# Side-chain swaps in a minibinder against a SnoaL-like protein

Target, a SnoaL-like domain-containing protein from Alphaproteobacteria: MSTATHDSAQVVRAFLAAMEARDLDAARAHLAEGFVMTFPGGVRMHTPEELVAWSRPRYRWVAKTHDGLDSTGATVWCFGTLRGEWPDGTPFAGIRFADRFEVRDGRIHRQDVWNDMGEHRARDAGA

Starting binder, 72 residues: SEEEWEQLREEFRRQVREAREESGAGSSDFSEEEAEQFFRLALSYYKKKGRSAEELADFLRSALRILREMLR

Predicted starting complex, target first:
Amino acid sequence: MSTATHDSAQVVRAFLAAMEARDLDAARAHLAEGFVMTFPGGVRMHTPEELVAWSRPRYRWVAKTHDGLDSTGATVWCFGTLRGEWPDGTPFAGIRFADRFEVRDGRIHRQDVWNDMGEHRARDAGA
Amino acid sequence: SEEEWEQLREEFRRQVREAREESGAGSSDFSEEEAEQFFRLALSYYKKKGRSAEELADFLRSALRILREMLR
């Protein structure tokens, strides 16, 4: 089975689709034991359930619009923007993001997240 | 312009090197090669969307700040 490197992007796409569908069991199936996601602020989480709990006070909902998803070896890069609603229902869009995933043996071992969400919250608050 | 893009590339590479040095010896996370991949892909997407060098510079500045947070 020679699919790990060629299928790295596909593994990431399946994970993202599962998260979008809120099928957390399906999402977790793509993650390796010891998986860690790191979000802005150095926030580390290990499960989709932790991410859902962490996100609850931060936005009502969020969705990604991908500009691209590309793999190089075991690394998969995603770029695009975020859209959604703040907890009070105020809409947001155009928040830039990048994701870096490491995929080994058909499982995601690490996700690093870059986004402008903090800067956008500060601008929207009028500070 | 192509000069603005190249200047951004050189500055991004330099700052990634500094961030990795600040995080301590032995950090293989987000290598210089991965920084080049990040920049190349970001540039490609920004050019496709018709975004300016100033917009890319702003994104890279934010990305570097977050990178430093991740490495600590």

The site lay mostly on the target's strands, where Trp77, Phe79 and Trp114 were flanked by charged residues, including Asp67, Asp70, Arg96, Arg100 and Arg110. The binder covered it with helices 2 and 3 and the loop before helix 2. All structures and outcomes here come from modelling, and none was checked by experiment.

## 1. D58E

The binder carrying D58E was predicted to outperform the starting design. This helix 3 position formed a salt bridge with target Arg96 before and after the swap, and glutamate's extra reach may have eased the pairing. Binder Tyr45 also gained a hydrogen bond to target Leu69's backbone, and binder Ser62 settled against target Asp116. The swap was carried forward.

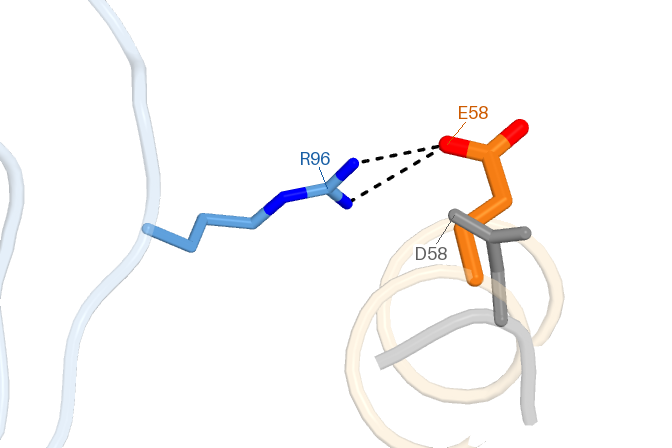
D58E beside target Arg96, with the old side chain gray, the new one orange and target residues blue. Here and below, any dashes link polar atoms that lie close in one sampled model; the text follows the consensus of the predictions, so the two can differ.

## 2. S62Y

For predicted binding, S62Y was highly detrimental. Ser62 in helix 3 had rested against target Asp116 and hydrogen-bonded to target Glu119. The mutant could not be placed reliably on the target, perhaps because a bulky ring did not fit where a small hydroxyl had.

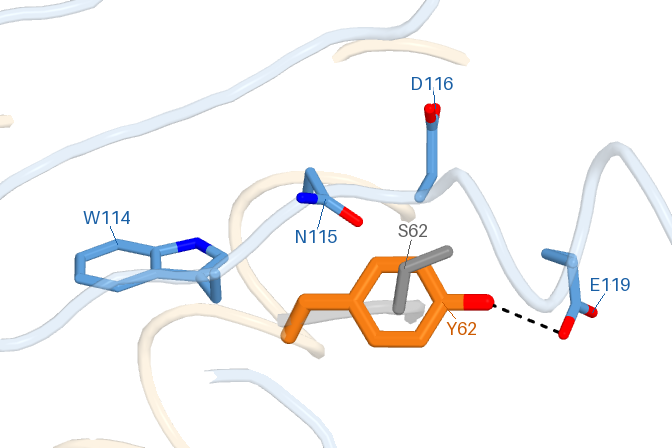
S62Y with target Trp114, Asn115, Asp116 and Glu119.

## 3. R65H

R65H loosened the binder's modelled grip. Arg65 in helix 3 had formed a salt bridge with target Glu119, whereas histidine made no lasting contact. Histidine is shorter, usually uncharged and less favorable in a helix, but this mutant alone could not show which difference mattered.

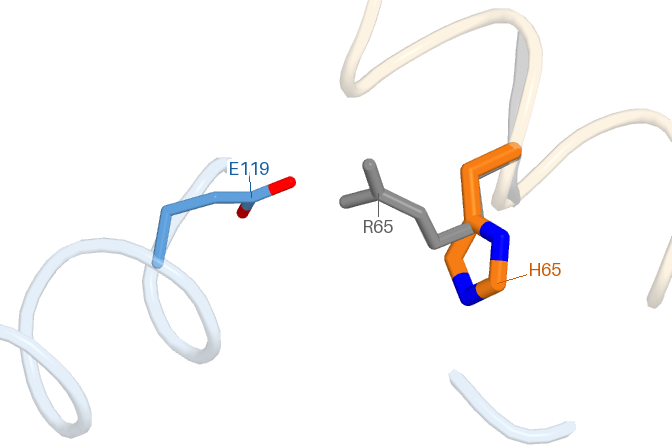
R65H near target Glu119.

## 4. Y45V

With Y45V, the binder was predicted to fall far short of the best design so far. Tyr45 in helix 2 had lain against target Asp67, Gly68 and Phe79, hydrogen-bonding to the target's Asp70 and Leu69 backbone. No dependable complex emerged with valine, which was probably too short to cover this patch and had no polar tip.

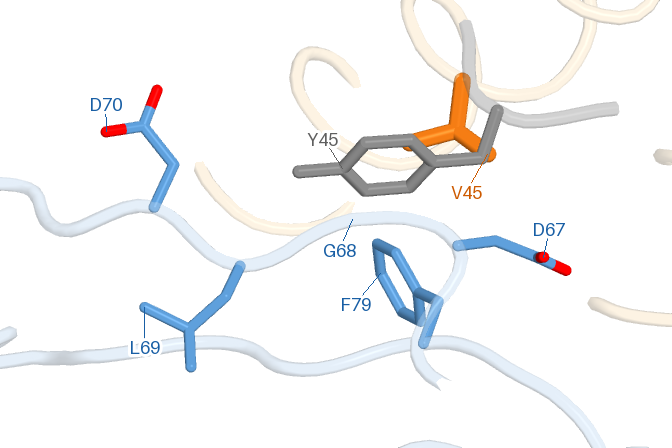
Y45V with target Asp67, Gly68, Leu69, Asp70 and Phe79.

## 5. F38L

F38L did great harm to computed binding. Phe38 in helix 2 had nestled among target Trp77, Phe79, Ala98 and Trp114, and the mutant's binding position was uncertain. Leucine is also hydrophobic, so this aromatic cluster seemed to need the size or flat face of a ring.

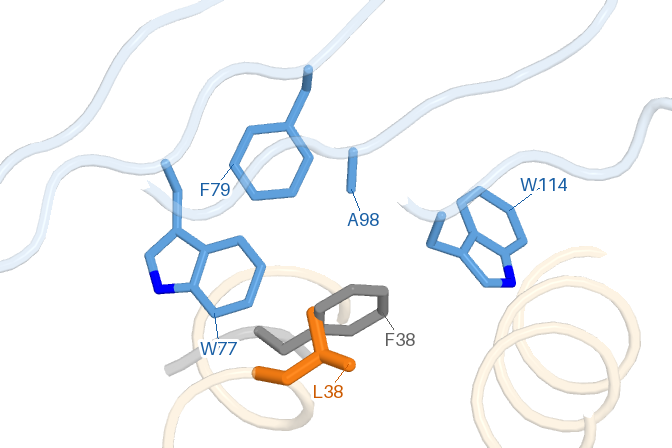
F38L among target Trp77, Phe79, Ala98 and Trp114.

## 6. Y46M

The swap Y46M greatly weakened the predicted hold on the target. Tyr46 in helix 2 had leaned on target Arg96, while methionine yielded no trustworthy complex. A flexible chain may have been a poor substitute for a rigid ring with a polar group beside that arginine.

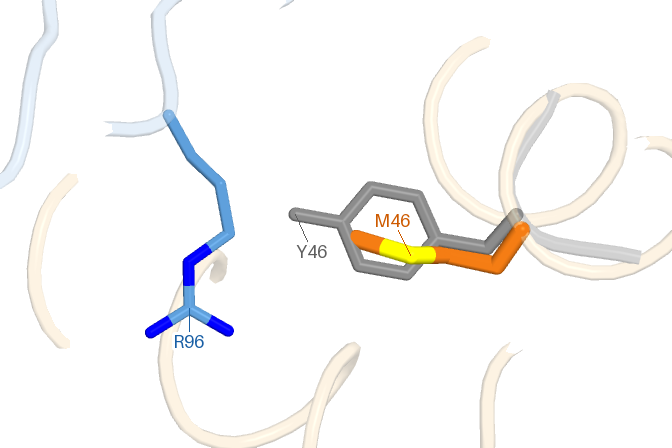
Y46M, laid onto the earlier design's pose, beside target Arg96.

## 7. Y45E

The Y45E mutant was expected to bind far less well than the best design so far. It had no convincing placement on the target. Glutamate removed the helix 2 ring that had covered target Gly68 and Phe79, and its negative charge was probably repelled by target Asp67 and Asp70.

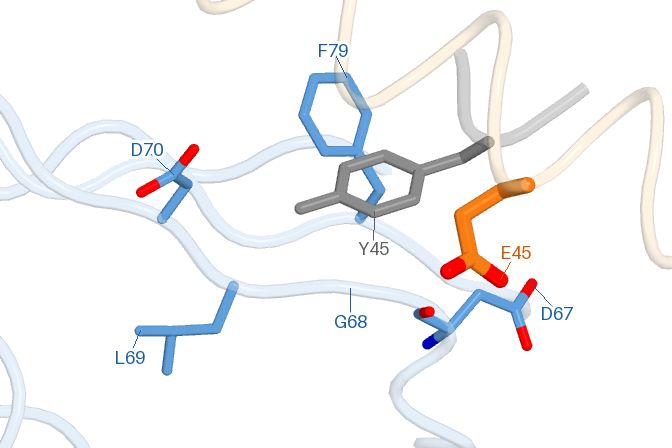
Y45E with target Asp67, Gly68, Leu69, Asp70 and Phe79.

## 8. Y45K

Y45K was detrimental to modelled binding. Lysine formed a salt bridge with target Asp70, hydrogen-bonded to target Asp67's backbone and still touched target Phe79, but gave up tyrosine's contacts with target Gly68 and Leu69. Binder Arg51 lost a salt bridge to target Asp67 and came close to the like-charged target Arg96. A positive charge seemed to suit this acidic patch better than valine or glutamate had, without making up for the ring.

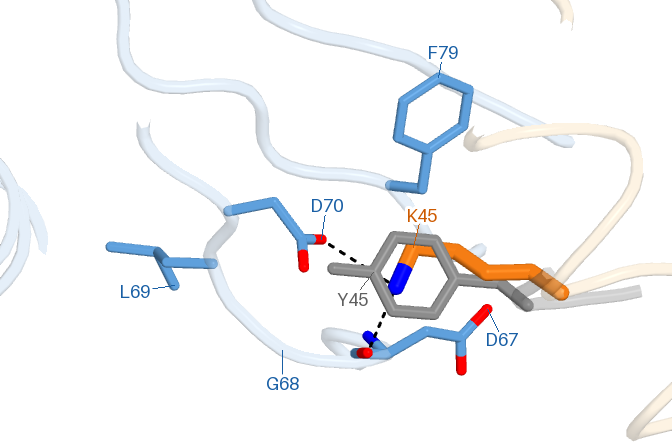
Y45K with target Asp67, Gly68, Leu69, Asp70 and Phe79.

## 9. A19I

A19I tightened the binder's predicted grip. Neither alanine nor isoleucine at this helix 1 position touched the target consistently, so the contacts did not explain the gain. Better packing within the binder was one possibility. Ile19 joined Glu58 in the best design so far.

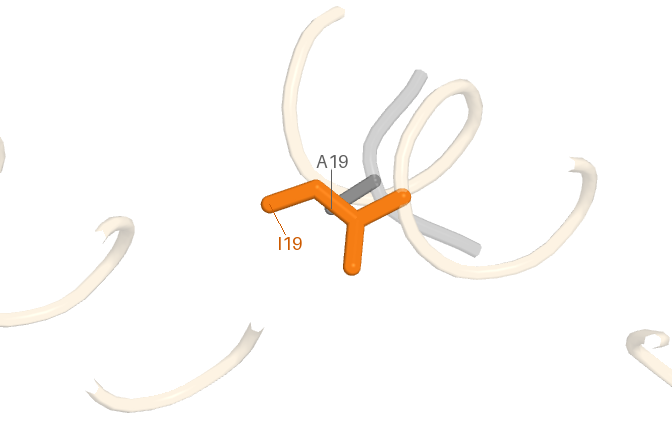
A19I, with no target residue close enough to be drawn.

## 10. I66Q

The binder with I66Q was computed to underperform the best design so far. Ile66 in helix 3 had packed against target Pro40, Trp114 and Asn115. Glutamine still touched the first two and hydrogen-bonded to Asn115's backbone, but binder Glu55, Ala63 and Glu69 lost contacts with target Arg96, Trp114 and Gly41, respectively. A hydrophobic side chain apparently seated the helix better.

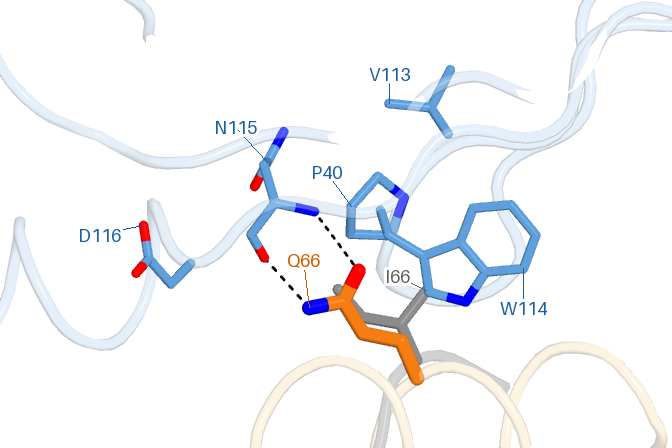
I66Q with target Pro40, Val113, Trp114, Asn115 and Asp116.

## 11. D29Y

In terms of predicted binding, D29Y was very damaging. Asp29, in the loop before helix 2, had made a salt bridge with target Arg110 and a backbone hydrogen bond to target Arg100. Tyrosine lay against target Asp112 and Trp114 instead, and binder Ala63, Ile66 and Glu69 each lost a contact. The new packing seemed a poor trade for an acid beside the arginines.

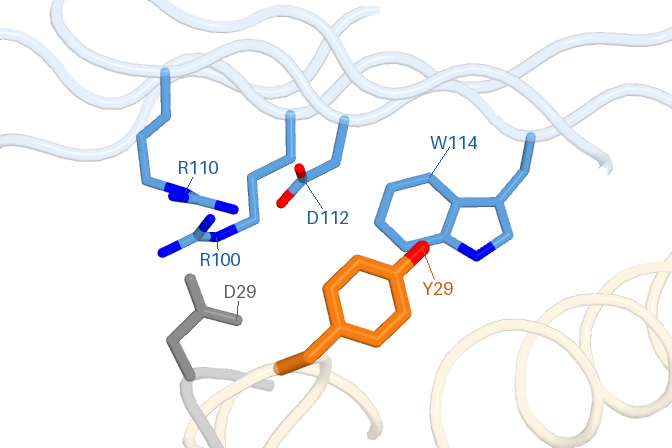
D29Y with target Arg100, Arg110, Asp112 and Trp114.

## 12. M70V

After M70V, the modelled grip was much looser. Met70, late in helix 3, had touched target Asp112 and Trp114 and made a backbone hydrogen bond to target Arg44. The mutant found no reliable bound arrangement. Short, branched valine probably lacked the reach and may have disturbed the helix end.

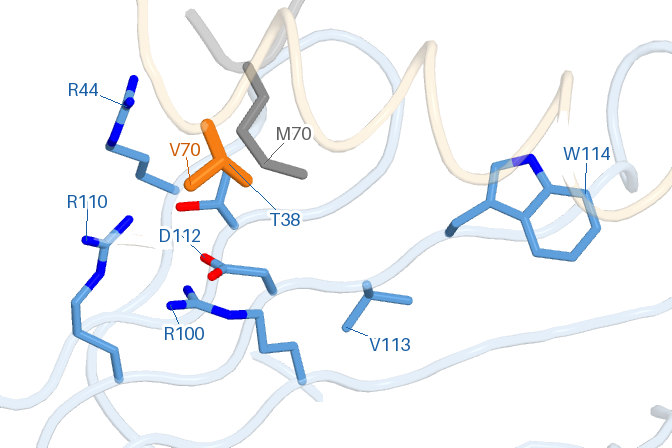
M70V with target residues including Arg44, Asp112 and Trp114.

## 13. R51K

The R51K mutant was predicted to trail the best design so far by a wide margin. Arg51, in the loop between helices 2 and 3, had only grazed target Thr81, yet lysine left the complex poorly defined. With the charge preserved and so little contact at stake, the interface offered no clear explanation.

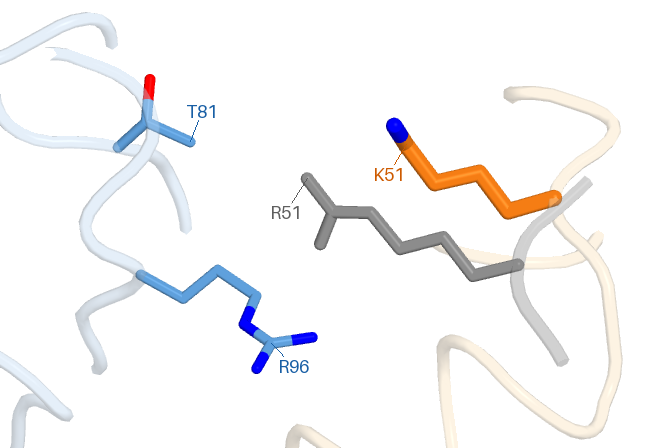
R51K near target Thr81 and Arg96.

## 14. F30W

F30W was strongly unfavorable for computed binding. Both rings at this loop position rested on target Trp114, but in the mutant, binder Phe38 and Ala63 lost their contacts with that tryptophan, and binder Glu69 stopped packing against target Gly41. The larger ring may have pushed its neighbors out of place.

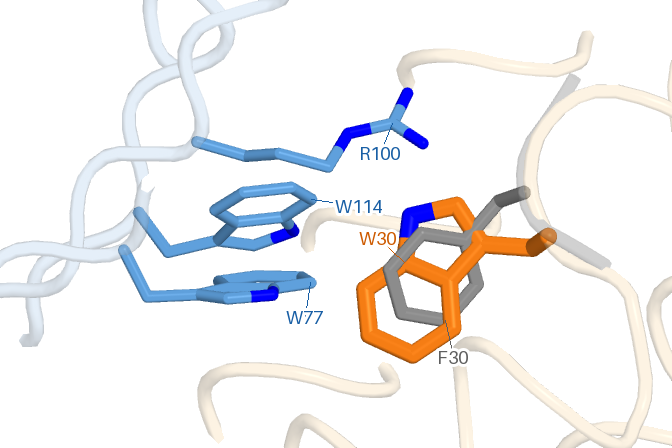
F30W with target Trp77, Arg100 and Trp114.

## 15. Y46H

The swap Y46H strengthened the binder's expected hold. Where tyrosine in helix 2 had simply lain against target Arg96, histidine hydrogen-bonded to it. Unlike methionine, histidine kept an aromatic ring, and its nitrogen was plausibly well placed to accept a bond from arginine. His46 was kept alongside Ile19 and Glu58.

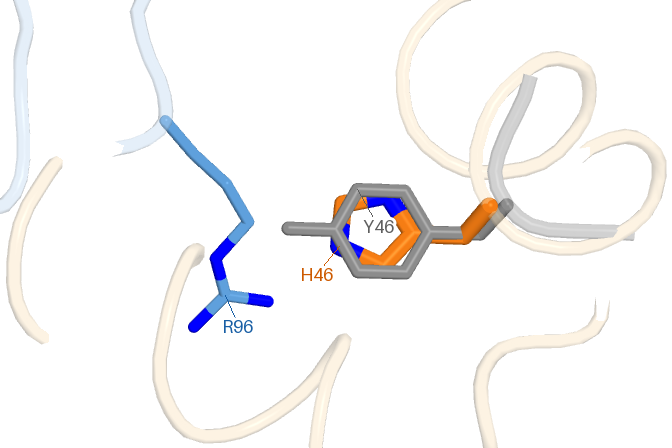
Y46H beside target Arg96.

## 16. R65Q

Carrying R65Q, the binder roughly matched the best design so far in predicted binding. Glutamine in helix 3 made no stable target contact, and target Glu119 lost both its salt bridge to this position and its hydrogen bond to binder Ser62. The bridge therefore looked dispensable, so histidine's earlier cost may have come from its shape or from the different parent design. Arg65 stayed.

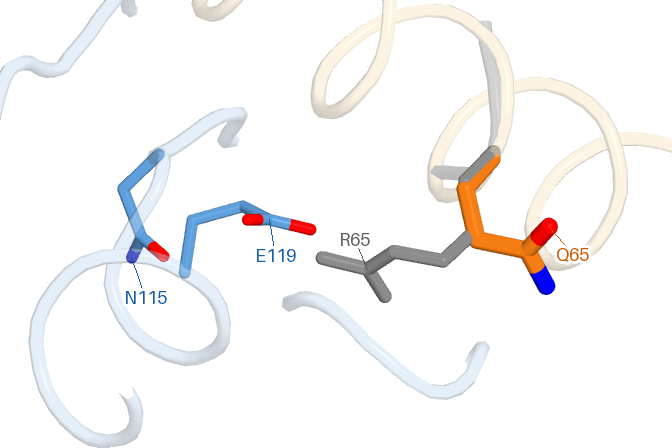
R65Q near target Asn115 and Glu119.

## 17. K49Q

For modelled binding, K49Q was about neutral. Lys49 in helix 2 had formed a salt bridge with target Asp67, and glutamine kept touching that residue while hydrogen-bonding to it. Binder Arg51 gained a salt bridge to the same aspartate, which may have compensated. The swap was not adopted.

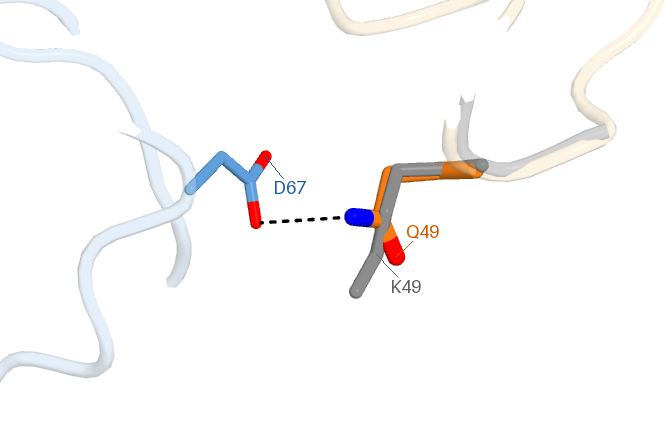
K49Q beside target Asp67.

## The final design and what the target wants

The best design combined D58E, A19I and Y46H and was predicted to bind far better than the start, with a confidently modelled interface. Glu58's salt bridge was no longer evident in that model, leaving the reason for its benefit uncertain.

Final binder: SEEEWEQLREEFRRQVREIREESGAGSSDFSEEEAEQFFRLALSYHKKKGRSAEELAEFLRSALRILREMLR

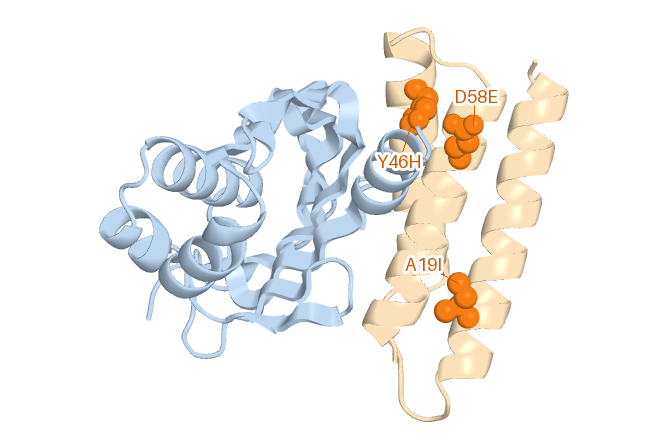
The final complex, with the target pale blue, the binder pale orange and the changed side chains as orange spheres.

The predictions favored a closely fitted hydrophobic center over the target's Trp77, Phe79 and Trp114: phenylalanine at binder positions 30 and 38, isoleucine at 66 and methionine at 70. Binder Gln37, Leu41, Ala42 and Phe59 also made contacts but were never varied.

Around that center, the models preferred tyrosine at binder position 45, offering a ring to target Phe79 and a hydroxyl to target Asp70. They also favored an acid at 29 facing target Arg100 and Arg110, histidine at 46 and glutamate at 58 near target Arg96, and a small residue at 62. Isoleucine at 19 and arginine at 51 were preferred for unclear reasons, while binder positions 49 and 65 each tolerated glutamine.

The changes to avoid, by these predictions, were added bulk at binder positions 30 and 62, loss of the rings at 38, 45 and 46, a shorter side chain at 70, glutamine at 66 and histidine at 65. Even a new hydrogen bond or salt bridge did not pay when it came at the expense of well-fitted packing.